# Nanobody substitutions at a strand of a CopG-family protein

An exposed strand poses a double problem for a binder: its backbone needs hydrogen-bond partners, while its side chains mix hydrophobic surface with charge. Here the strand lies beside an acidic loop in a CopG-family ribbon-helix-helix protein from Pseudonocardiaceae. All structures and binding outcomes are computational estimates, and none has been measured.

Target sequence: MSRETSQETSTASATEKAARPGAVERLNVALVAEAADAVAKLQERTGLKKVDLVNRALSIYEFIDAELRAGNKVIIRDPDGVDQIVKIF

Starting nanobody: DVQLVESGGGLVQPGGSLRLSCAASGRTSSTKVSGWFRQAPGKEREFIGAIDAGRRLEYYALSEKGRFTISRDNSKNTLYLQMNSLRPEDTAVYYCAASLRHSTRQRDYAYWGQGTLVTVSS

The predicted pose of the binder on its target:
Amino acid sequence: MSRETSQETSTASATEKAARPGAVERLNVALVAEAADAVAKLQERTGLKKVDLVNRALSIYEFIDAELRAGNKVIIRDPDGVDQIVKIF
Amino acid sequence: DVQLVESGGGLVQPGGSLRLSCAASGRTSSTKVSGWFRQAPGKEREFIGAIDAGRRLEYYALSEKGRFTISRDNSKNTLYLQMNSLRPEDTAVYYCAASLRHSTRQRDYAYWGQGTLVTVSS
């Protein structure tokens, strides 16, 4: 009985956390009107569940924040070739 | 149902500064983005910059290279364009515009002011 502890616990715990939706942390938040509208629009456009939208949004925000702190700029090029610098506050 | 009125245009010397204002009235709470465009003689209208209603995002045409700053006073429903280091190529009619969508594309702006002329000449 005591010897099975190292075999099961160490292998299963480390490998499975990345594959499970919501396995690491839960958030309970109240969305302001603009954010709730954005969720509704993104669900309509993408078909993603709210949990998937939040995880994606945080990954995008963390990436962009890191790039801005490194001194880089965010630029959007529209279909007409006009470049815009985006500042985020 | 949104009216936009620009002011602050005029004659300025190269290297000078000018601040344009755009007063909004009517159903202003329905607008998502407000911004500035300009049109020089014989040229197409071009985007300058925009700001969202929440003032969390600002957009600037890359060609401006940091010479222009957009801002908004929501208590006065007024949009501003601060223009520095002005050049003769900045001579144009400057337009304030507002969109009901979160978009900076010219075709998505539903409301436009009459324009204010800026002339940069020595």

Numbering is sequential along each chain, with no antibody scheme. Binder residues R56 and E58 in CDR2, and Y60 and L62 in the framework, pair backbone to backbone with target F89, K87, I85 and D83, respectively. Each mutant is made from, and compared with, the working design, meaning the best so far.

## E58->L

E58->L is predicted to destabilize the complex greatly and is dropped. The glutamate pairs with target K87 and rests against target F89, whereas the mutant has no reliable binding geometry. Leucine offers the same backbone groups, so the side chain probably matters.

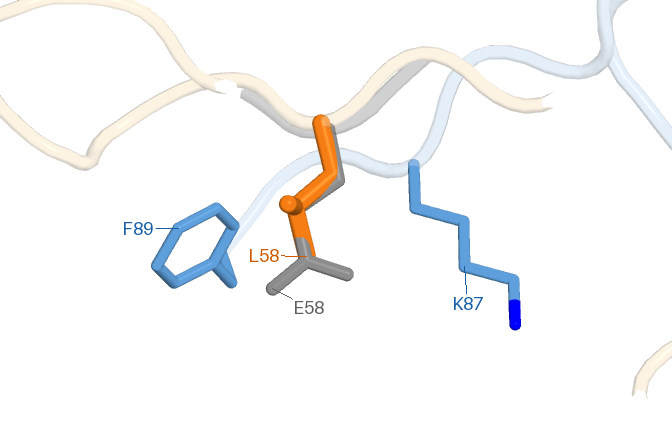
E58->L near target K87 and F89, with the old side chain gray, the new one orange and target residues blue. Throughout, dashed lines are the polar contacts of just the one model drawn; some don't hold up in repeat predictions, and the text doesn't count them.

## R55->H, R56->F and L57->F

These CDR2 substitutions leave predicted affinity about the same and are not kept. H55 makes fuller contact with target F89, and F57 reaches target V86 as well as I88. F56 retains the backbone bond but loses the salt bridge to target E34, which may offset the added packing.

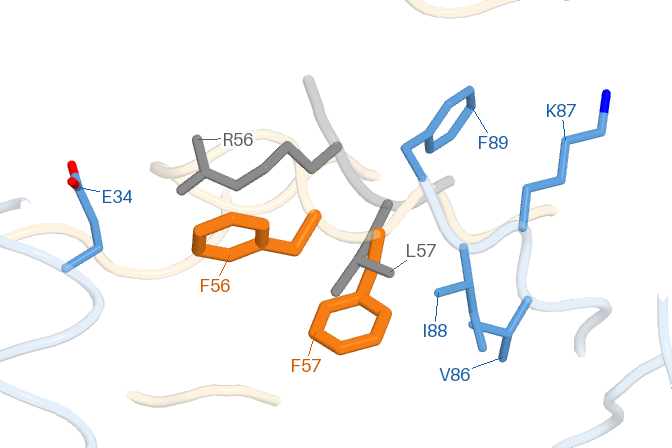
R56->F and L57->F with target E34 and V86 through F89.

## L57->W

With L57->W, the modelled interface deteriorates, so leucine stays. It lies against target I88, while the mutant cannot be placed with confidence. Tryptophan may be too bulky for a site that accommodates phenylalanine.

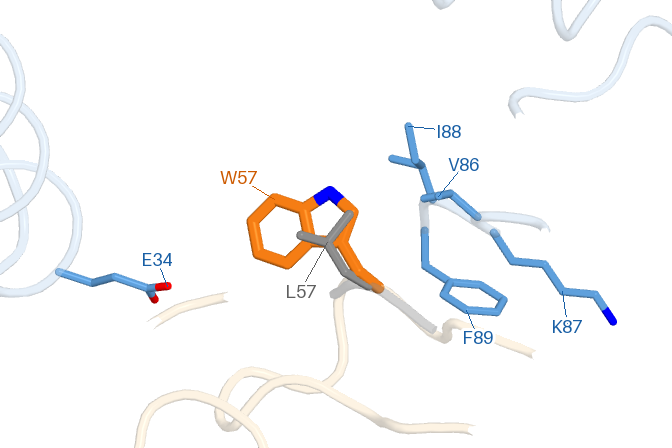
L57->W with target E34 and V86 through F89.

## R105->V

Predicted affinity is higher with R105->V in CDR3, and this becomes the working design. The arginine has no consistent partner here, whereas valine meets target P79, whose nonpolar ring plausibly suits a small hydrophobic side chain.

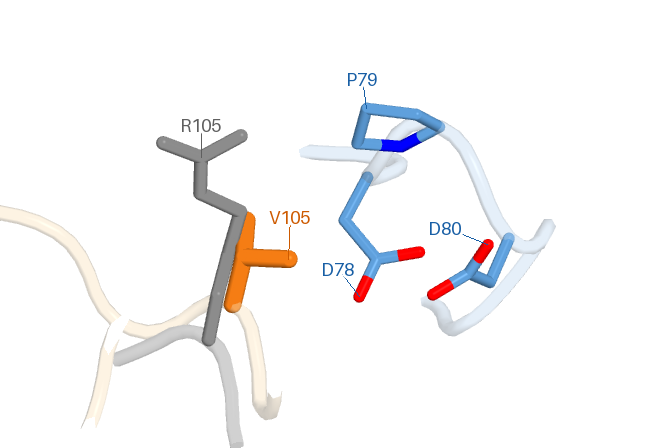
R105->V beside target D78, P79 and D80.

## V105->R, Q106->M and Y109->F

Together these CDR3 substitutions improve the modelled interface, and all carry forward. The restored arginine now lies along target D78 and P79 and forms a salt bridge with D80. Binder I51 and R56 also gain packing against target F89, while binder K32 loses both a salt bridge to target D37 and a like-charge approach to target K41.

M106 and F109 make no lasting target contact, yet they are the only differences from the start. One or both may act by repositioning the loop.

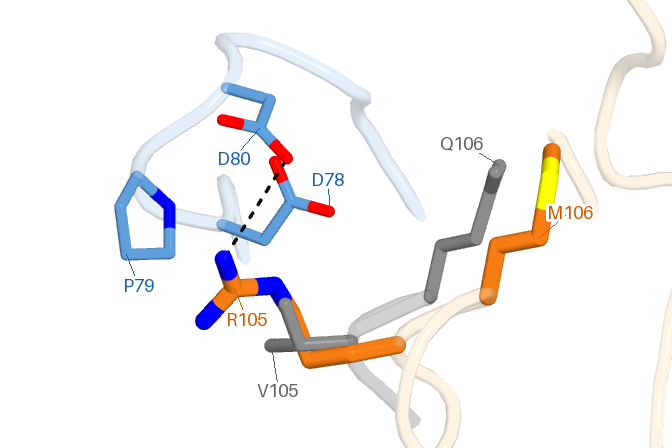
V105->R and Q106->M with target D78, P79 and D80.

## L57->W, E58->Q and H102->N

Predicted affinity is far lower for this combination, which is discarded. In the working design, L57 touches target I88, E58 engages target K87 and F89, and H102 in CDR3 hydrogen-bonds to target E34. The mutant yields no trustworthy arrangement, and the loss cannot be assigned to one substitution.

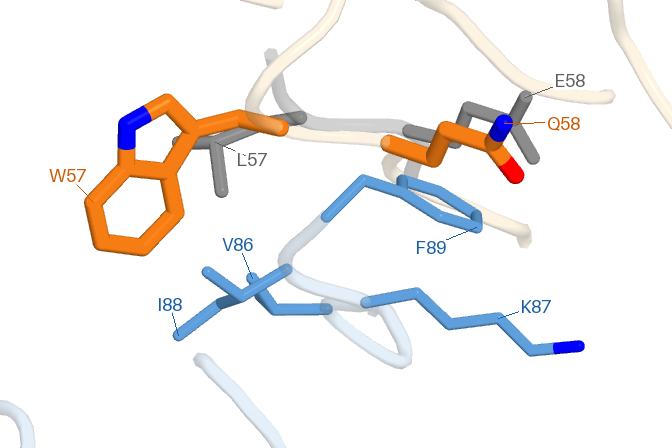
E58->Q and L57->W along target V86 through F89.

## R105->V alongside M106 and F109

In this setting R105->V is predicted to destabilize the complex, so arginine remains. Valine still touches target D78 and P79 but cannot form the salt bridge to D80, and binder I51 and R56 lose contacts with target F89. Replacing arginine appears costly when its charge has a partner and nothing takes over.

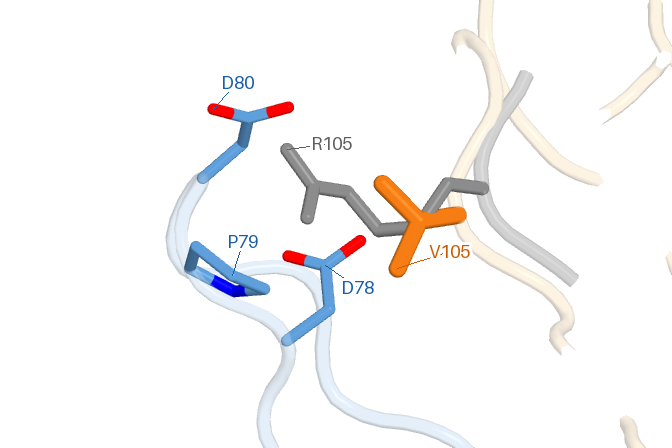
R105->V at the target loop around D78, P79 and D80.

## L57->I

The modelled interface is essentially unchanged by L57->I, and leucine is retained. Isoleucine gives up packing with target I88 and only grazes V86, K87 and F89. Target E34 loses its hydrogen bond with binder H102 but also its like-charge neighbor, binder D52, and these effects may cancel.

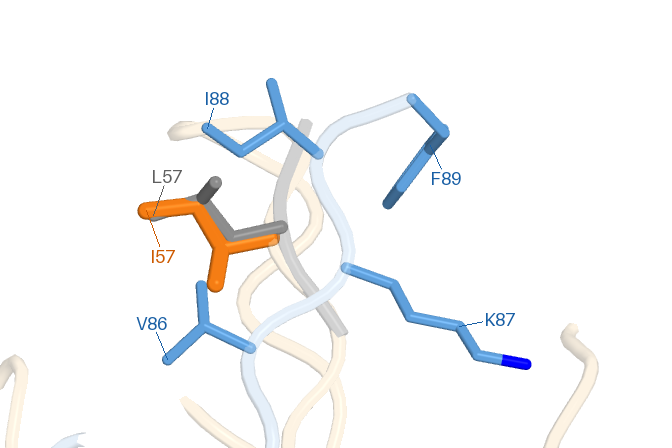
L57->I beside target V86, K87, I88 and F89.

## R55->S, E58->N and T104->V

This set lowers predicted affinity sharply and is rejected. Beforehand, R55 brushes target E34, E58 pairs with the target strand, and T104 in CDR3 hydrogen-bonds to target Q84. Afterward, no dependable placement emerges. Shortening and neutralizing residue 58, or removing the threonine hydroxyl, could each contribute.

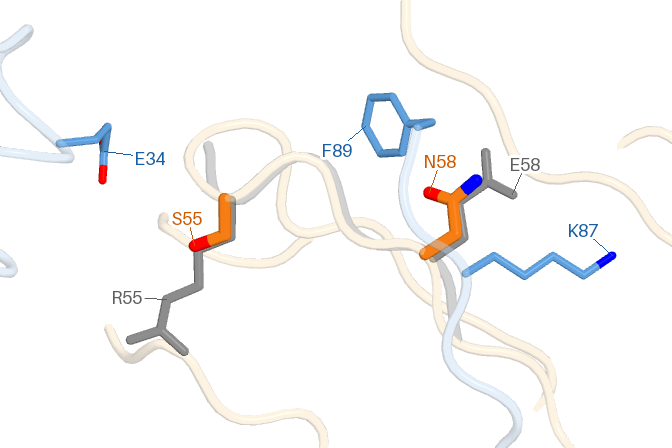
E58->N and R55->S with target E34, K87 and F89.

## R56->T, E58->Q and Y59->I

The modelled interface deteriorates greatly with these CDR2 substitutions, and the working design stands. T56 and Q58 preserve the backbone pairing, but R56's packing and additional hydrogen bond with target F89 disappear, as does binder I51's contact there. I59 touches target Q84, where tyrosine covered V86. Backbone pairing alone seems insufficient.

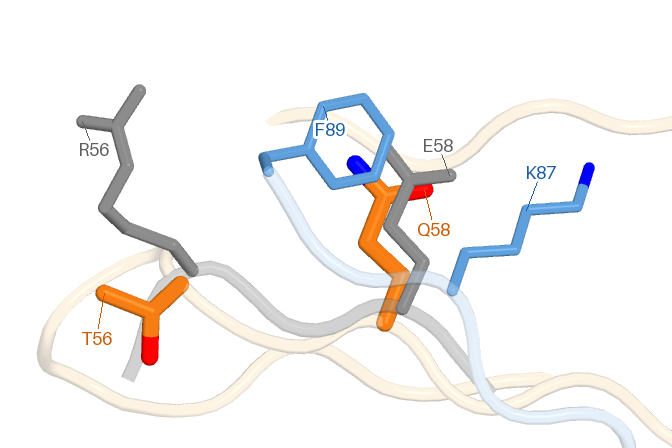
E58->Q and R56->T beside target K87 and F89.

## R101->E, M106->A and R107->K

Predicted affinity holds level with these CDR3 substitutions, which are not adopted. None of the positions consistently touches the target before or after, which may explain why even a charge reversal is tolerated.

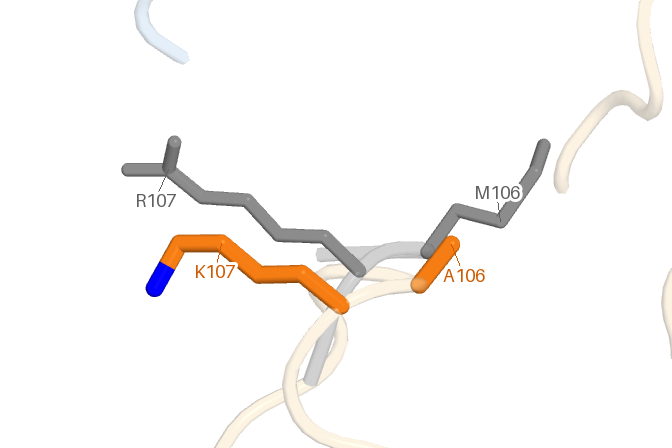
R107->K and M106->A, with no target residue near enough to draw.

## R56->D, E58->A and Y59->E

These substitutions are predicted to destabilize the complex severely and are set aside. The original CDR2 residues engage target F89, K87 and V86, while the mutant's position is uncertain. Acidic side chains at 56 and 59 probably suit the hydrophobic surface poorly, though losing E58 could be enough by itself.

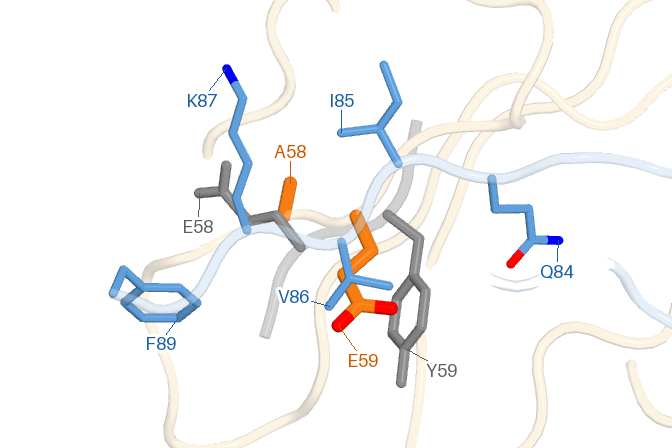
Y59->E and E58->A, overlaid on the working design's pose, with target Q84 through K87 and F89.

## L57->I, S99->N and R105->V

This combination is predicted to stabilize the complex and becomes the working design. I57 trades packing with target I88 for glancing contacts, and residue 99 in CDR3 has no regular target partner in either form. V105 keeps contact with target D78 and P79, while binder R107 takes over the salt bridge to D80.

That handover may explain why valine is acceptable now. N99 could help arrange the loop, but it is not tested alone.

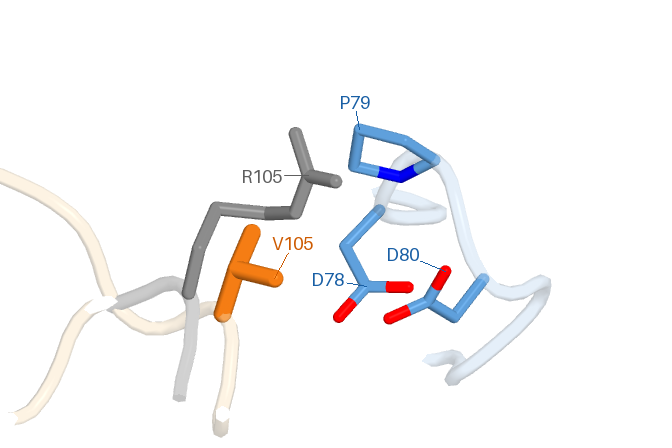
R105->V with target D78, P79 and D80.

## A53->V, V105->E and R107->S

Predicted affinity is lower for this mutant, which is not kept. Residue 53 in CDR2 only skims target F89 either way. E105 replaces valine's packing with a negative charge near target D78, and S107 loses the salt bridge to target D80. Both plausibly suit the acidic loop poorly, outweighing new bonds from binder K32 and H102 to target E34.

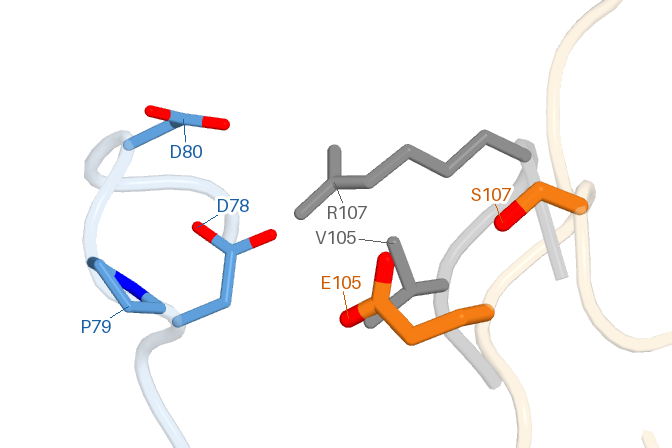
V105->E and R107->S near target D78, P79 and D80.

## R56->V

The modelled interface deteriorates with R56->V, so arginine stays. Valine maintains backbone pairing with target F89 but loses the packing and additional hydrogen bond there. Binder I51 also parts from F89, and binder L62 from target I75. Arginine's reach and hydrogen-bond donors likely help secure the strand's end.

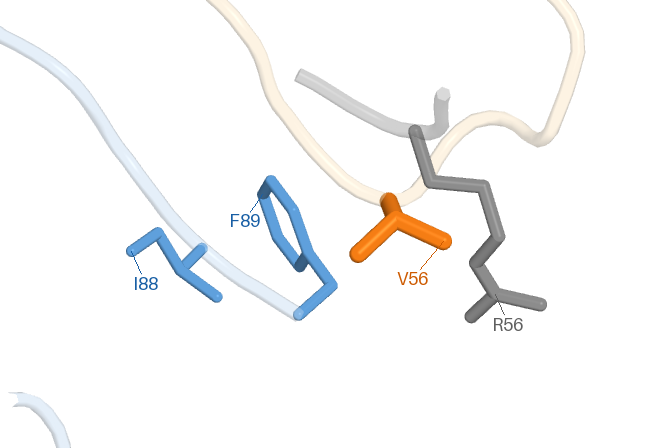
R56->V beside target I88 and F89.

## R56->M, I57->S and V105->I

Together these substitutions are predicted to destabilize the complex and are dropped. M56 still pairs with and leans on target F89, but lacks arginine's additional hydrogen bond, and binder I51 loses its contact there. S57 barely reaches the strand, and I105 keeps target P79 but loses D78. Length alone may not suffice at 56, though the effects cannot be separated.

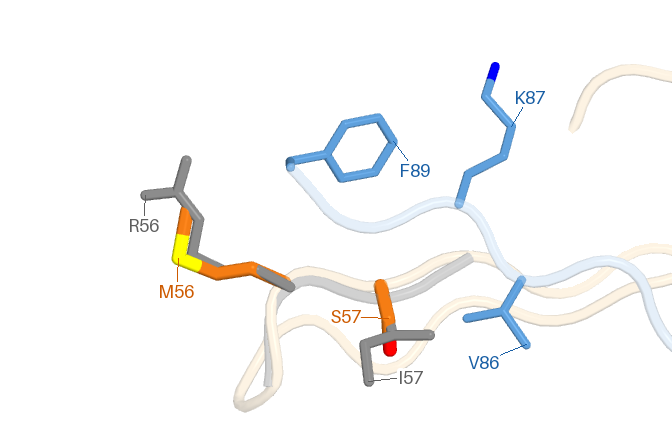
R56->M and I57->S with target V86, K87 and F89.

## Y59->D

Y59->D gives far lower predicted affinity, and tyrosine remains. It covers target Q84 and V86, whereas the mutant has no convincing docked structure. A short, charged aspartate is probably a poor replacement for that broad aromatic surface.

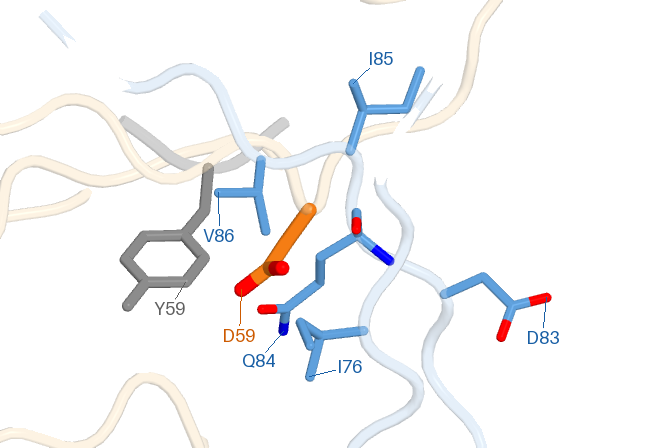
Y59->D, overlaid on the working design's pose, with target I76 and D83 through V86.

## The final design and what the target favors

The best design carries L57->I, S99->N, R105->V, Q106->M and Y109->F. Its predicted affinity is far higher than the starting nanobody's, and its interface is modelled with confidence.

Final sequence: DVQLVESGGGLVQPGGSLRLSCAASGRTSSTKVSGWFRQAPGKEREFIGAIDAGRRIEYYALSEKGRFTISRDNSKNTLYLQMNSLRPEDTAVYYCAANLRHSTVMRDFAYWGQGTLVTVSS

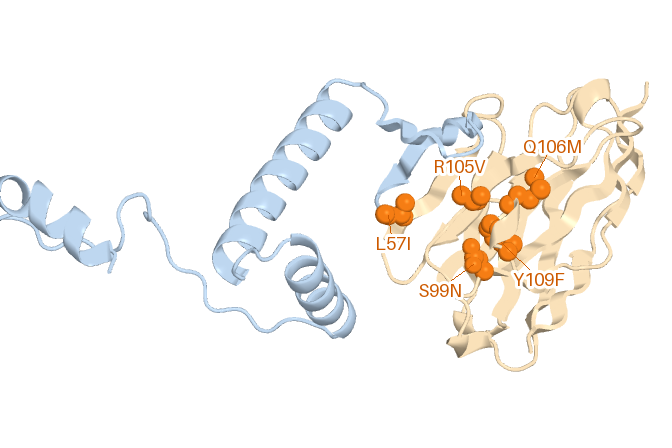
The final complex, with the target pale blue, the binder pale orange and side chains that differ from the start as orange spheres.

The predictions favor a binder that pairs with the target strand through positions 56, 58, 60 and 62 and also covers its side chains. They prefer arginine at 56 and glutamate at 58 around target F89, and tyrosine at 59 over target Q84 and V86. Binder F47, I51, L62 and T104 add contacts, though none is varied alone. Position 57 accepts leucine or isoleucine.

At the acidic loop, the predictions favor packing on target P79 together with a positive partner for target D80, supplied by R105 alone or by V105 with R107. They disfavor tryptophan at 57, replacing R56 or E58, and acidic residues at 59 and probably 105. CDR3 substitutions are best judged in context, since the same one can raise or lower predicted affinity depending on its neighbors.